Client: The target is a DUF4156 domain-containing protein from Gammaproteobacteria.

Target sequence: MRIYLSFCTALVLLSGCDAAEPVMVYESRNALQCETTGISPADSVAKLAAENIEVTETYCGRRTGVVYPAACGMGTGTILIHQIAEAELVTARNIGFQEVSELVDLDAGTGYEFVDCEDE

Starting minibinder sequence: MSAEEVKEKFEKYLKEKLGLTFELINVRPIKTASGRDLWAIQLYSKDQQGTIKIPRDKKEEPSVDVPMADKEIRRKIKKLAEEFVEEEILA

Predicted structure:
């Protein structure tokens, strides 16, 4: 008789498997110079929470290598970065988030960096 | 401990314990949205950027997001970061 698949599945899933690594997704804060600091971290998390996506941490960031003219109404390049499970990535993309790796283009000289969420 | 000291010591750990070097390592202190104080260690190599985040003053699990390395290397980096926290941050 067959004695094998149930045992292996239970063991592999619980004790011997590599844990899934979290991924980082972002959205623009849509901050505008002189006008708004954009969406708050809490409101951005709420978008993901509405889809039952757990956010284990939120970071503040900024795009690098992109020029934002110094003028009221222009963007700032600020982003919000959320740590979520890899399994949630497709759903997060469907509601407008992207992986932070998509910001990096070293040939173009663009990327991102972390900044304090409390602007000090 | 200053960001420069963290950078120098972490770079030394990477090289001596794992044989890893990067074209650029940048370290800065950050505070997350939940108020956690971390060192953000950004790693640059050729076409990719990776990030390691470690606690600045208490025991917390490091976060490793280094897409240019395979899964086994990322696991070793996380273990190294845990050692670094115990030996250099919390000591």
């Amino acid at each position: 008789m067959r004695i094998y698949l149930s045992f292996c599945t239970a063991l592999v899933l619980l004790s011997g498997c590599d844990a899934a690594e979290p991924v980082m997704v972002y959205e623009s804060r849509n901050a505008l110079q002189c006008e708004t600091t954009g969406i708050s971290p809490a409101d951005s998390v709420a978008k993901l929470a509405a889809e039952n996506i757990e956010v284990t941490e939120t970071y503040c960031g900024r795009r690098t290598g992109v020029v934002y003219p110094a003028a009221c109404g222009m963007g700032t390049g600020t982003i919000l970065i959320h740590q979520i499970a890899e399994a949630e990535l497709v759903t997060a993309r469907n509601i407008g988030f992207q992986e932070v790796s998509e910001l990096v283009d070293l040939d173009a000289g663009t990327g991102y960096e972390f900044v304090d969420c409390e602007d000090e | 401990m200053s960001a420069e000291e963290v950078k120098e010591k972490f770079e030394k750990y990477l090289k001596e314990k794992l044989g890893l070097t990067f074209e650029l390592i940048n370290v800065r202190p950050i505070k997350t949205a939940s108020g956690r104080d971390l060192w953000a260690i950004q790693l640059y190599s050729k076409d990719q950027q990776g990030t390691i985040k470690i606690p600045r003053d208490k025991k917390e699990e490091p976060s490793v997001d280094v897409p240019m390395a395979d899964k086994e290397i990322r696991r070793k980096i996380k273990k190294l970061a845990e050692e670094f926290v115990e030996e250099e941050i919390l000591a």

Consultant: Every structure, gain, loss and neutral result discussed here is computed, not measured.

Client: I'm planning to introduce p.Ser63Glu into the binder. What happens to predicted binding?

Consultant: It stays about the same, so the starting design remains the baseline. In a binder loop, Ser63 hydrogen-bonds to target Gln83, while the longer glutamate bonds to target Tyr59. Exchanging polar partners seems to be an even trade.

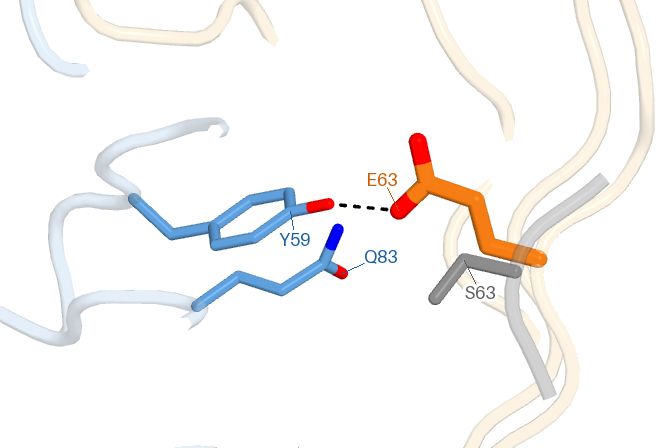
The p.Ser63Glu change, with the old side chain in gray, the new one in orange, and target Tyr59 and Gln83 in blue. These views use one predicted model apiece and draw its polar contacts as dashes; the text counts only contacts that most of the models share.

Client: Does the p.Lys71Arg mutant retain less predicted affinity than the baseline?

Consultant: No, it is expected to retain about the same. Lys71, in the binder's second helix, only grazes target Glu21. Arginine keeps the positive charge and also brushes target Asp18 and Ala19, apparently too lightly to matter. Lysine stays.

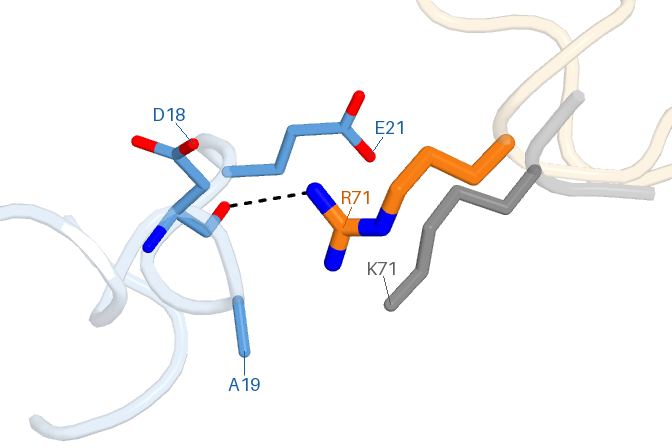
The p.Lys71Arg change beside target Asp18, Ala19 and Glu21.

Client: Would you expect p.Asp47Trp to loosen the binder's hold?

Consultant: Yes, the modelled hold loosens, so it is dropped. The binder's loop residue Asp47 sits at the fringe of target Val104 and Leu106, and tryptophan only skims Leu106. The large ring finds no real packing, though these contacts don't explain the loss.

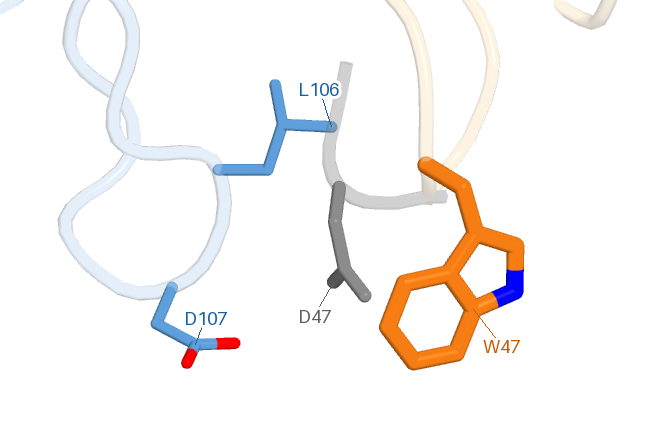
The p.Asp47Trp change near target Leu106 and Asp107.

Client: Label p.Arg36Glu as a predicted gain, loss or neutral for binding.

Consultant: A predicted loss. Arg36, on the binder's second strand, forms a salt bridge with target Glu57. Glutamate puts a negative charge beside that same acid, probably turning attraction into repulsion. The baseline keeps arginine.

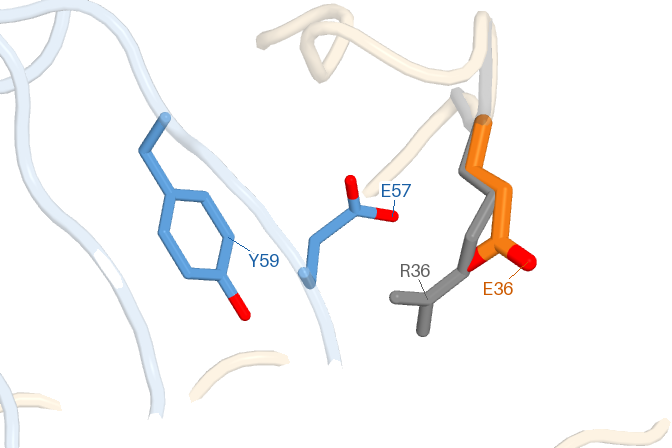
The p.Arg36Glu change with target Glu57 and Tyr59.

Client: Where does p.Arg74Lys stand relative to the baseline?

Consultant: Level with it in predicted binding, and it isn't adopted. Arg74, in the binder's second helix, makes a salt bridge with target Glu21, which the shorter lysine hardly reaches. That suggests this bridge contributes little, as is common for ion pairs exposed to water.

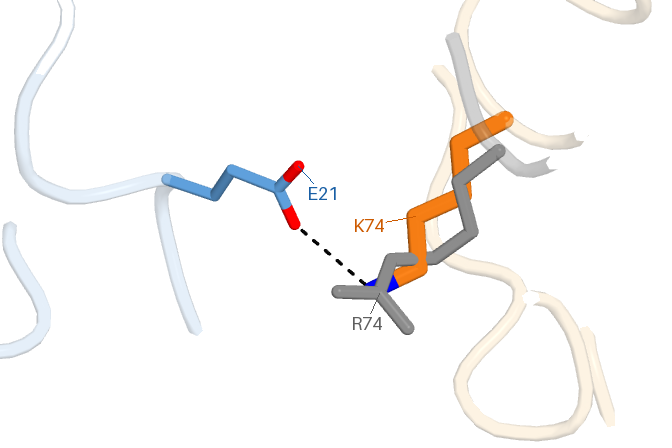
The p.Arg74Lys change beside target Glu21.

Client: Does p.Thr32Asn/p.Ala33Ser do anything to binding at all?

Consultant: Yes, it is predicted to weaken it greatly, so neither change is kept. Thr32, on the binder's first strand, hydrogen-bonds to target Glu57 and rests against it and Tyr59. The binder's adjoining loop residue Ala33 nestles against target Pro41 and Thr58, bonding backbone to backbone with the latter. The mutant cannot be placed reliably on the target. Added polarity may spoil a snug fit, but this pair doesn't separate the two effects.

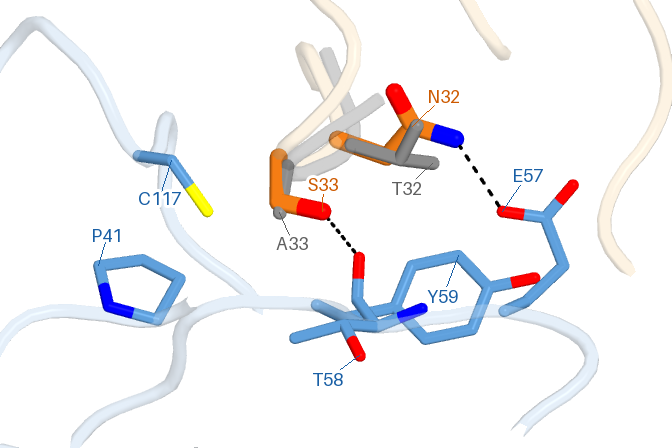
The p.Thr32Asn/p.Ala33Ser changes with target Pro41, Glu57, Thr58, Tyr59 and Cys117.

Client: Suppose I introduce p.Ile30Gln/p.Ser63Asn. What happens to binding?

Consultant: Predicted binding falls sharply, and the baseline stands. Ile30, on the binder's first strand, lies against target Tyr59 and Phe114, while binder Ser63 bonds to target Gln83. No dependable arrangement emerges for the mutant, so its contacts are unknown. A polar amide plausibly suits those aromatic rings poorly, although the change at 63 could contribute.

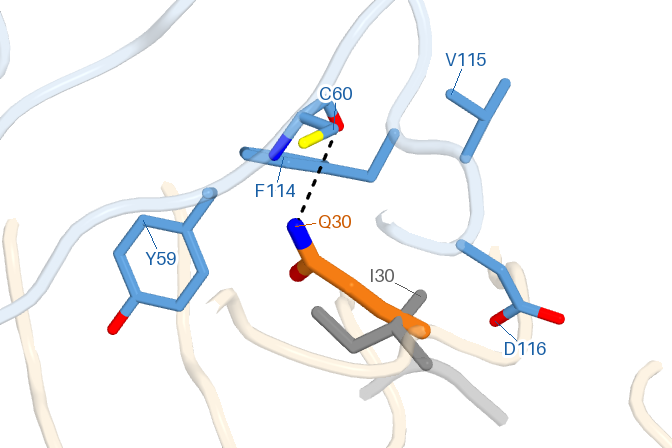
The p.Ile30Gln change with target Tyr59, Cys60, Phe114, Val115 and Asp116.

Client: Does the p.Asp47Ile mutant retain less affinity than the baseline?

Consultant: No, its computed affinity is about the same, and aspartate stays. Like tryptophan, isoleucine only brushes target Leu106. The binder's negative charge here therefore looks dispensable, and tryptophan's loss may reflect its bulk or shape.

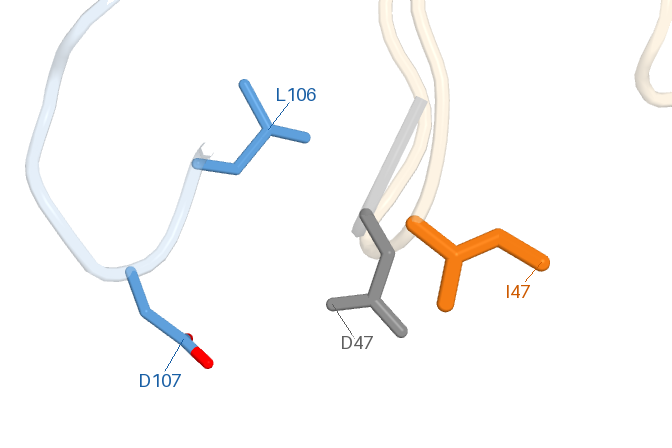
The p.Asp47Ile change near target Leu106 and Asp107.

Client: Would you expect p.Ser34Glu to loosen the hold on the target?

Consultant: Yes, the predicted hold is looser, so serine stays. The binder's loop residue Ser34 hydrogen-bonds to target Glu57. Glutamate leans against target Glu57 and Thr58 and bonds to the Thr58 backbone, but it also brings negative charges together. As at binder position 36, repulsion from Glu57 is the likely cost, here outweighing the new contacts.

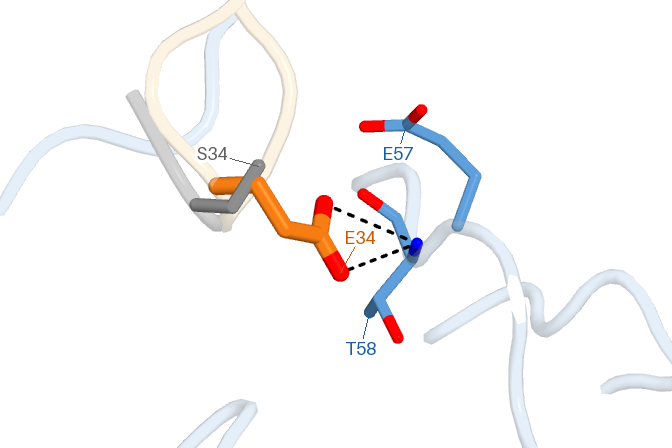
The p.Ser34Glu change beside target Glu57 and Thr58.

Client: Is p.Thr32Ile a gain, a loss or neutral?

Consultant: Neutral in the predictions, and not carried forward. Isoleucine, branched like threonine, preserves the packing against target Glu57 and Tyr59 but cannot make the hydrogen bond. Binder Ser34 also loses its bond to Glu57, and binder Ile30 its contact with Tyr59. The extra nonpolar surface may compensate.

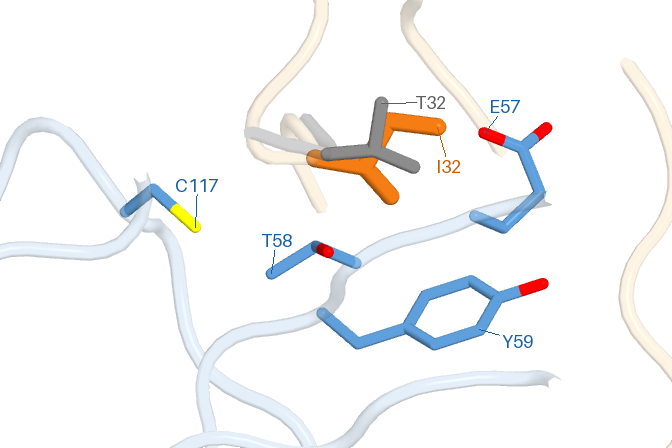
The p.Thr32Ile change with target Glu57, Thr58, Tyr59 and Cys117.

Client: How does p.Arg28Lys compare with the baseline?

Consultant: Its modelled binding is level, so arginine remains. On the binder's first strand, either residue forms a salt bridge with target Glu113 and a hydrogen bond to the backbone of target Phe114. Lysine adds some packing against Phe114, but either long, positive side chain appears to serve.

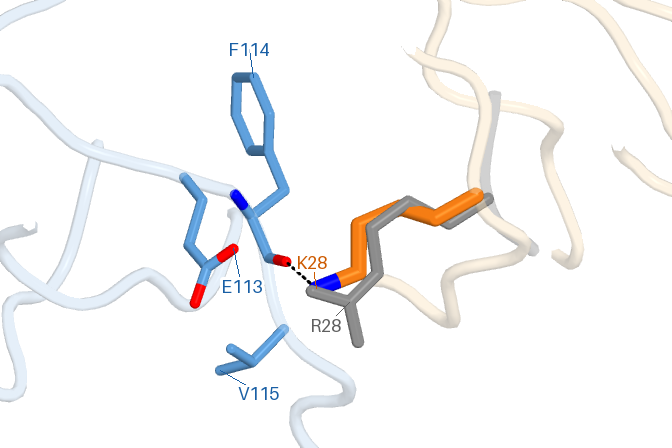
The p.Arg28Lys change beside target Glu113, Phe114 and Val115.

Client: Does p.Thr32Asn by itself do anything to binding?

Consultant: Yes, it weakens predicted binding and is set aside. Asparagine still bonds to target Glu57 and meets target Tyr59, but no longer packs against Glu57. Hydrogen bonds from binder Ser34 to Glu57 and from binder Gln49 to the target's Tyr112 backbone also disappear. Together with the isoleucine result, this suggests that fit matters more at 32 than hydrogen bonding. The loss is smaller than with p.Thr32Asn/p.Ala33Ser, implying that Ser33 adds harm in that pair.

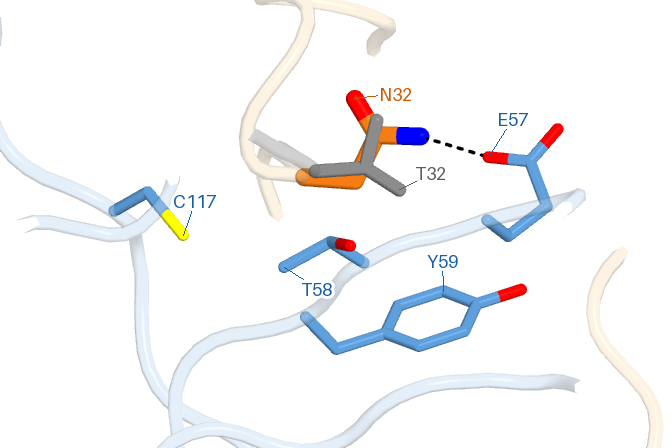
The p.Thr32Asn change with target Glu57, Thr58, Tyr59 and Cys117.

Client: I'm considering p.Thr32Ser/p.Lys46Leu. What happens to binding?

Consultant: It is predicted to decrease, so both are left out. Serine keeps threonine's contacts with target Glu57 and Tyr59, and binder loop position 46 only skims target Leu106 with either side chain. The contacts don't account for the loss, and neither change can be singled out.

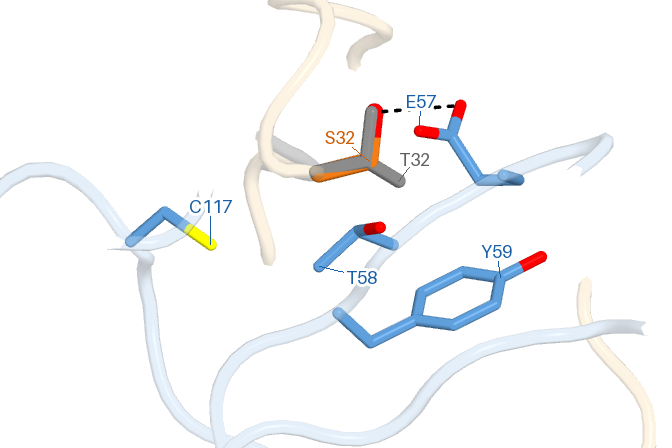
The p.Thr32Ser change with target Glu57, Thr58, Tyr59 and Cys117.

Client: Does the p.Ile54Phe mutant retain less affinity than the baseline?

Consultant: No, it is predicted to hold more, and it becomes the baseline. Neither side chain at this position on the binder's third strand makes lasting contact with the target. Elsewhere, binder Lys31, Tyr44 and Gln49 gain packing against target Asp116, Val104 and Ser101, respectively. Gln49 lets go of target Tyr112, and binder Ser63 of target Gln83. The benefit seems indirect, perhaps because the larger ring adjusts how the binder's strands sit.

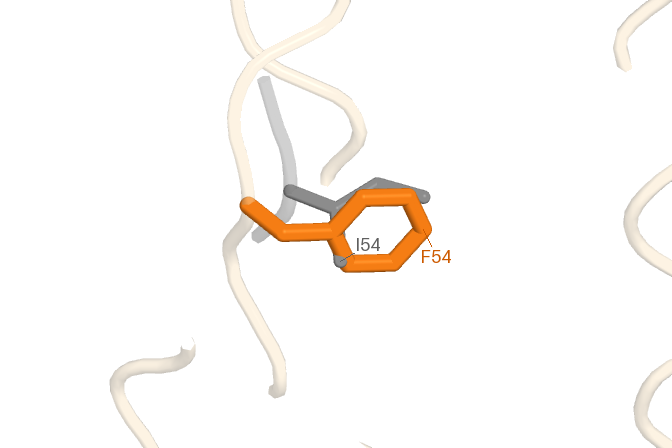
The p.Ile54Phe change, with no target residue near enough to be drawn.

Client: Would you expect p.Ala33Gly/p.Arg74Lys to loosen this baseline's hold?

Consultant: Yes, the modelled hold loosens greatly, and the pair is rejected. Glycine keeps the backbone bond to target Thr58 but loses alanine's packing against it and Pro41. Lysine gives up the salt bridge and packing with target Glu21. The binder shifts, the packing gained with Phe54 disappears, and binder Arg28 approaches the like-charged target Arg62. Since p.Arg74Lys alone is neutral in the starting design, suspicion falls on the missing alanine methyl and glycine's flexibility, though the changes may act together.

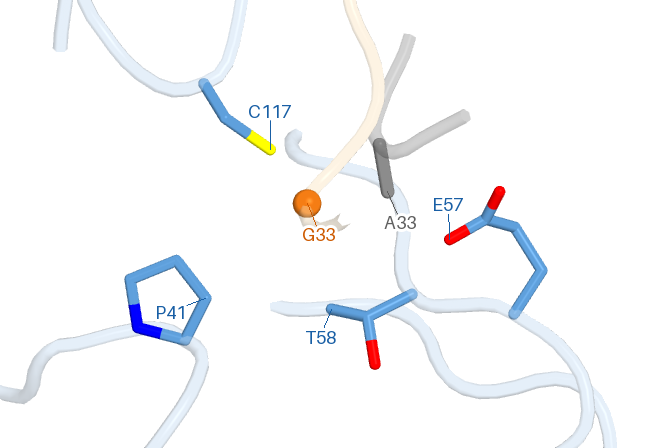
The p.Ala33Gly change with target Pro41, Glu57, Thr58 and Cys117.

Client: How would you label p.Ile30Trp: gain, loss or neutral?

Consultant: A large predicted loss, so isoleucine stays. Binder Ile30 fits against target Tyr59 and Phe114, whereas the tryptophan mutant has no trustworthy placement on the target. Hydrophobicity alone seems insufficient, and the double ring may be too big for the space.

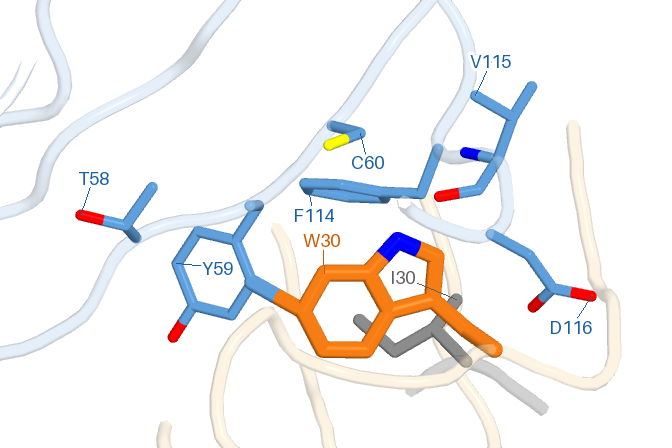
The p.Ile30Trp change among target Thr58, Tyr59, Cys60, Phe114, Val115 and Asp116.

Client: Where does p.Pro67Leu stand against the baseline?

Consultant: Ahead in predicted binding, and it joins Phe54 in the baseline. Pro67, on the binder's fourth strand, touches target Pro22 and Met24. Leucine keeps those contacts and extends to target Val23 and Gln83, probably covering this largely nonpolar patch more fully. The gain comes despite binder Lys31 losing its packing with target Asp116, binder Lys53 losing a bond to Gln83, and binder Arg28 nearing target Arg62.

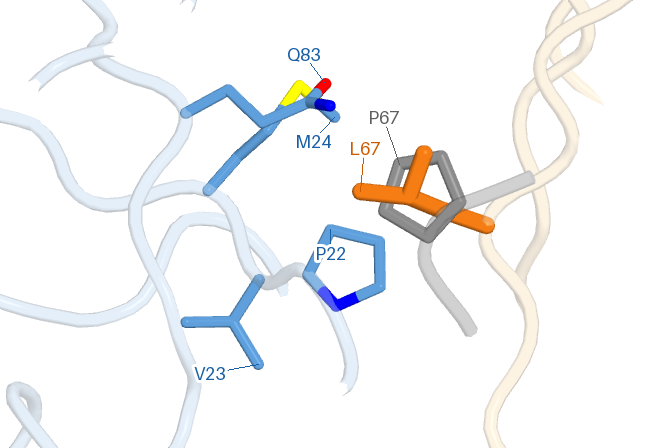
The p.Pro67Leu change with target Pro22, Val23, Met24 and Gln83.

Client: Does p.Thr51Val/p.Lys53Leu affect binding at all?

Consultant: Yes, it strengthens predicted binding, and both changes enter the baseline. These residues on the binder's third strand keep their partners: 51 lies against target Met24 and Phe114, and 53 against target Tyr59. Binder Lys31 regains its packing with target Asp116, while binder Asp65 loses a bond to target Gln83. Replacing a hydroxyl and a charge with hydrocarbon probably makes this surface easier to bury, but neither change can take the credit alone.

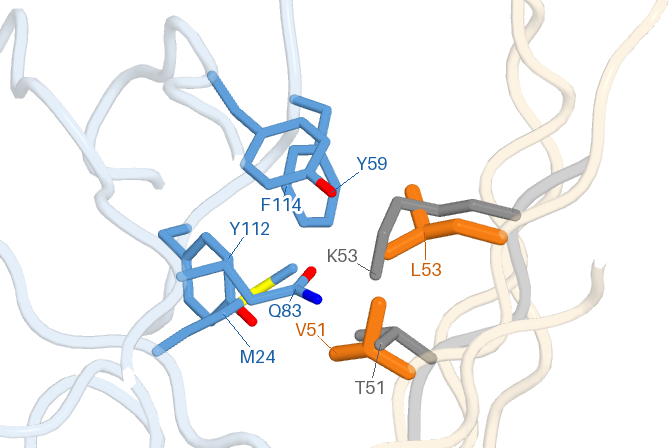
The p.Thr51Val/p.Lys53Leu changes with target Met24, Tyr59, Gln83, Tyr112 and Phe114.

Client: If I introduce p.Ile30Ser, what happens to binding?

Consultant: Computed binding decreases, so the baseline keeps Ile30. Its close fit against target Tyr59 and Phe114 gives way to glancing contact with those rings and with target Val115 and Asp116. Serine is probably too small and polar to fill the site.

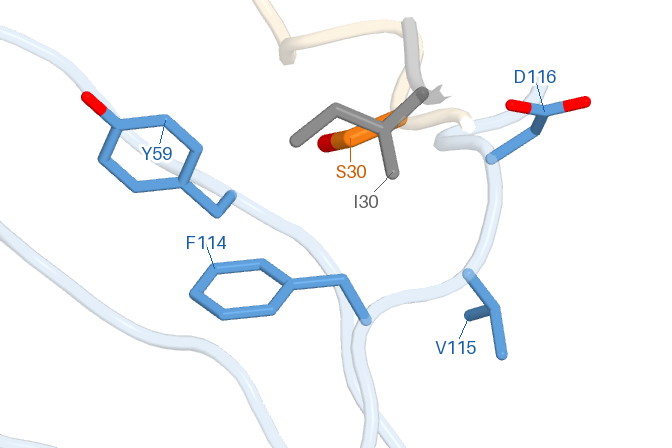
The p.Ile30Ser change with target Tyr59, Phe114, Val115 and Asp116.

Client: Which design comes out best overall?

Consultant: The one carrying p.Thr51Val/p.Lys53Leu/p.Ile54Phe/p.Pro67Leu. It is predicted to bind far better than the starting design, and its interface is modelled with confidence.

Final sequence: MSAEEVKEKFEKYLKEKLGLTFELINVRPIKTASGRDLWAIQLYSKDQQGVILFPRDKKEEPSVDVLMADKEIRRKIKKLAEEFVEEEILA

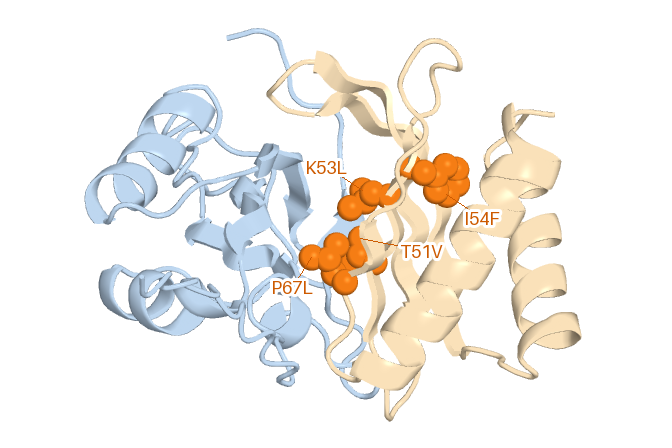
The whole final complex, with the target in pale blue, the binder in pale orange, and side chains that differ from the start as orange spheres.

Client: What does this target want from a binder?

Consultant: The predictions favor medium-sized nonpolar side chains over target Tyr59, Phe114 and the stretch from Pro22 to Met24. Binder Ile30, Val51, Leu53 and Leu67 supply them, with Phe54 apparently helping indirectly. They also favor a close fit around target Glu57 and Thr58, with threonine or isoleucine at binder position 32 and alanine at 33.

Around that core, the binder's Lys31 and Ala33 pair with the backbones of target Cys117 and Thr58. Binder Ala40 and Gln42 meet target Phe114, and binder Tyr44 and Gln49 meet target Val104, though alternatives at those four positions are untested. Arginine or lysine at binder position 28 suits target Glu113, while the single changes at binder positions 63, 71 and 74 make little difference.

On the binder, the predictions argue against acids at 34 or 36 beside target Glu57, a small polar or very bulky residue at 30, asparagine at 32, and tryptophan at 47. Replacing Ala33 also looks risky, although that evidence comes only from paired changes.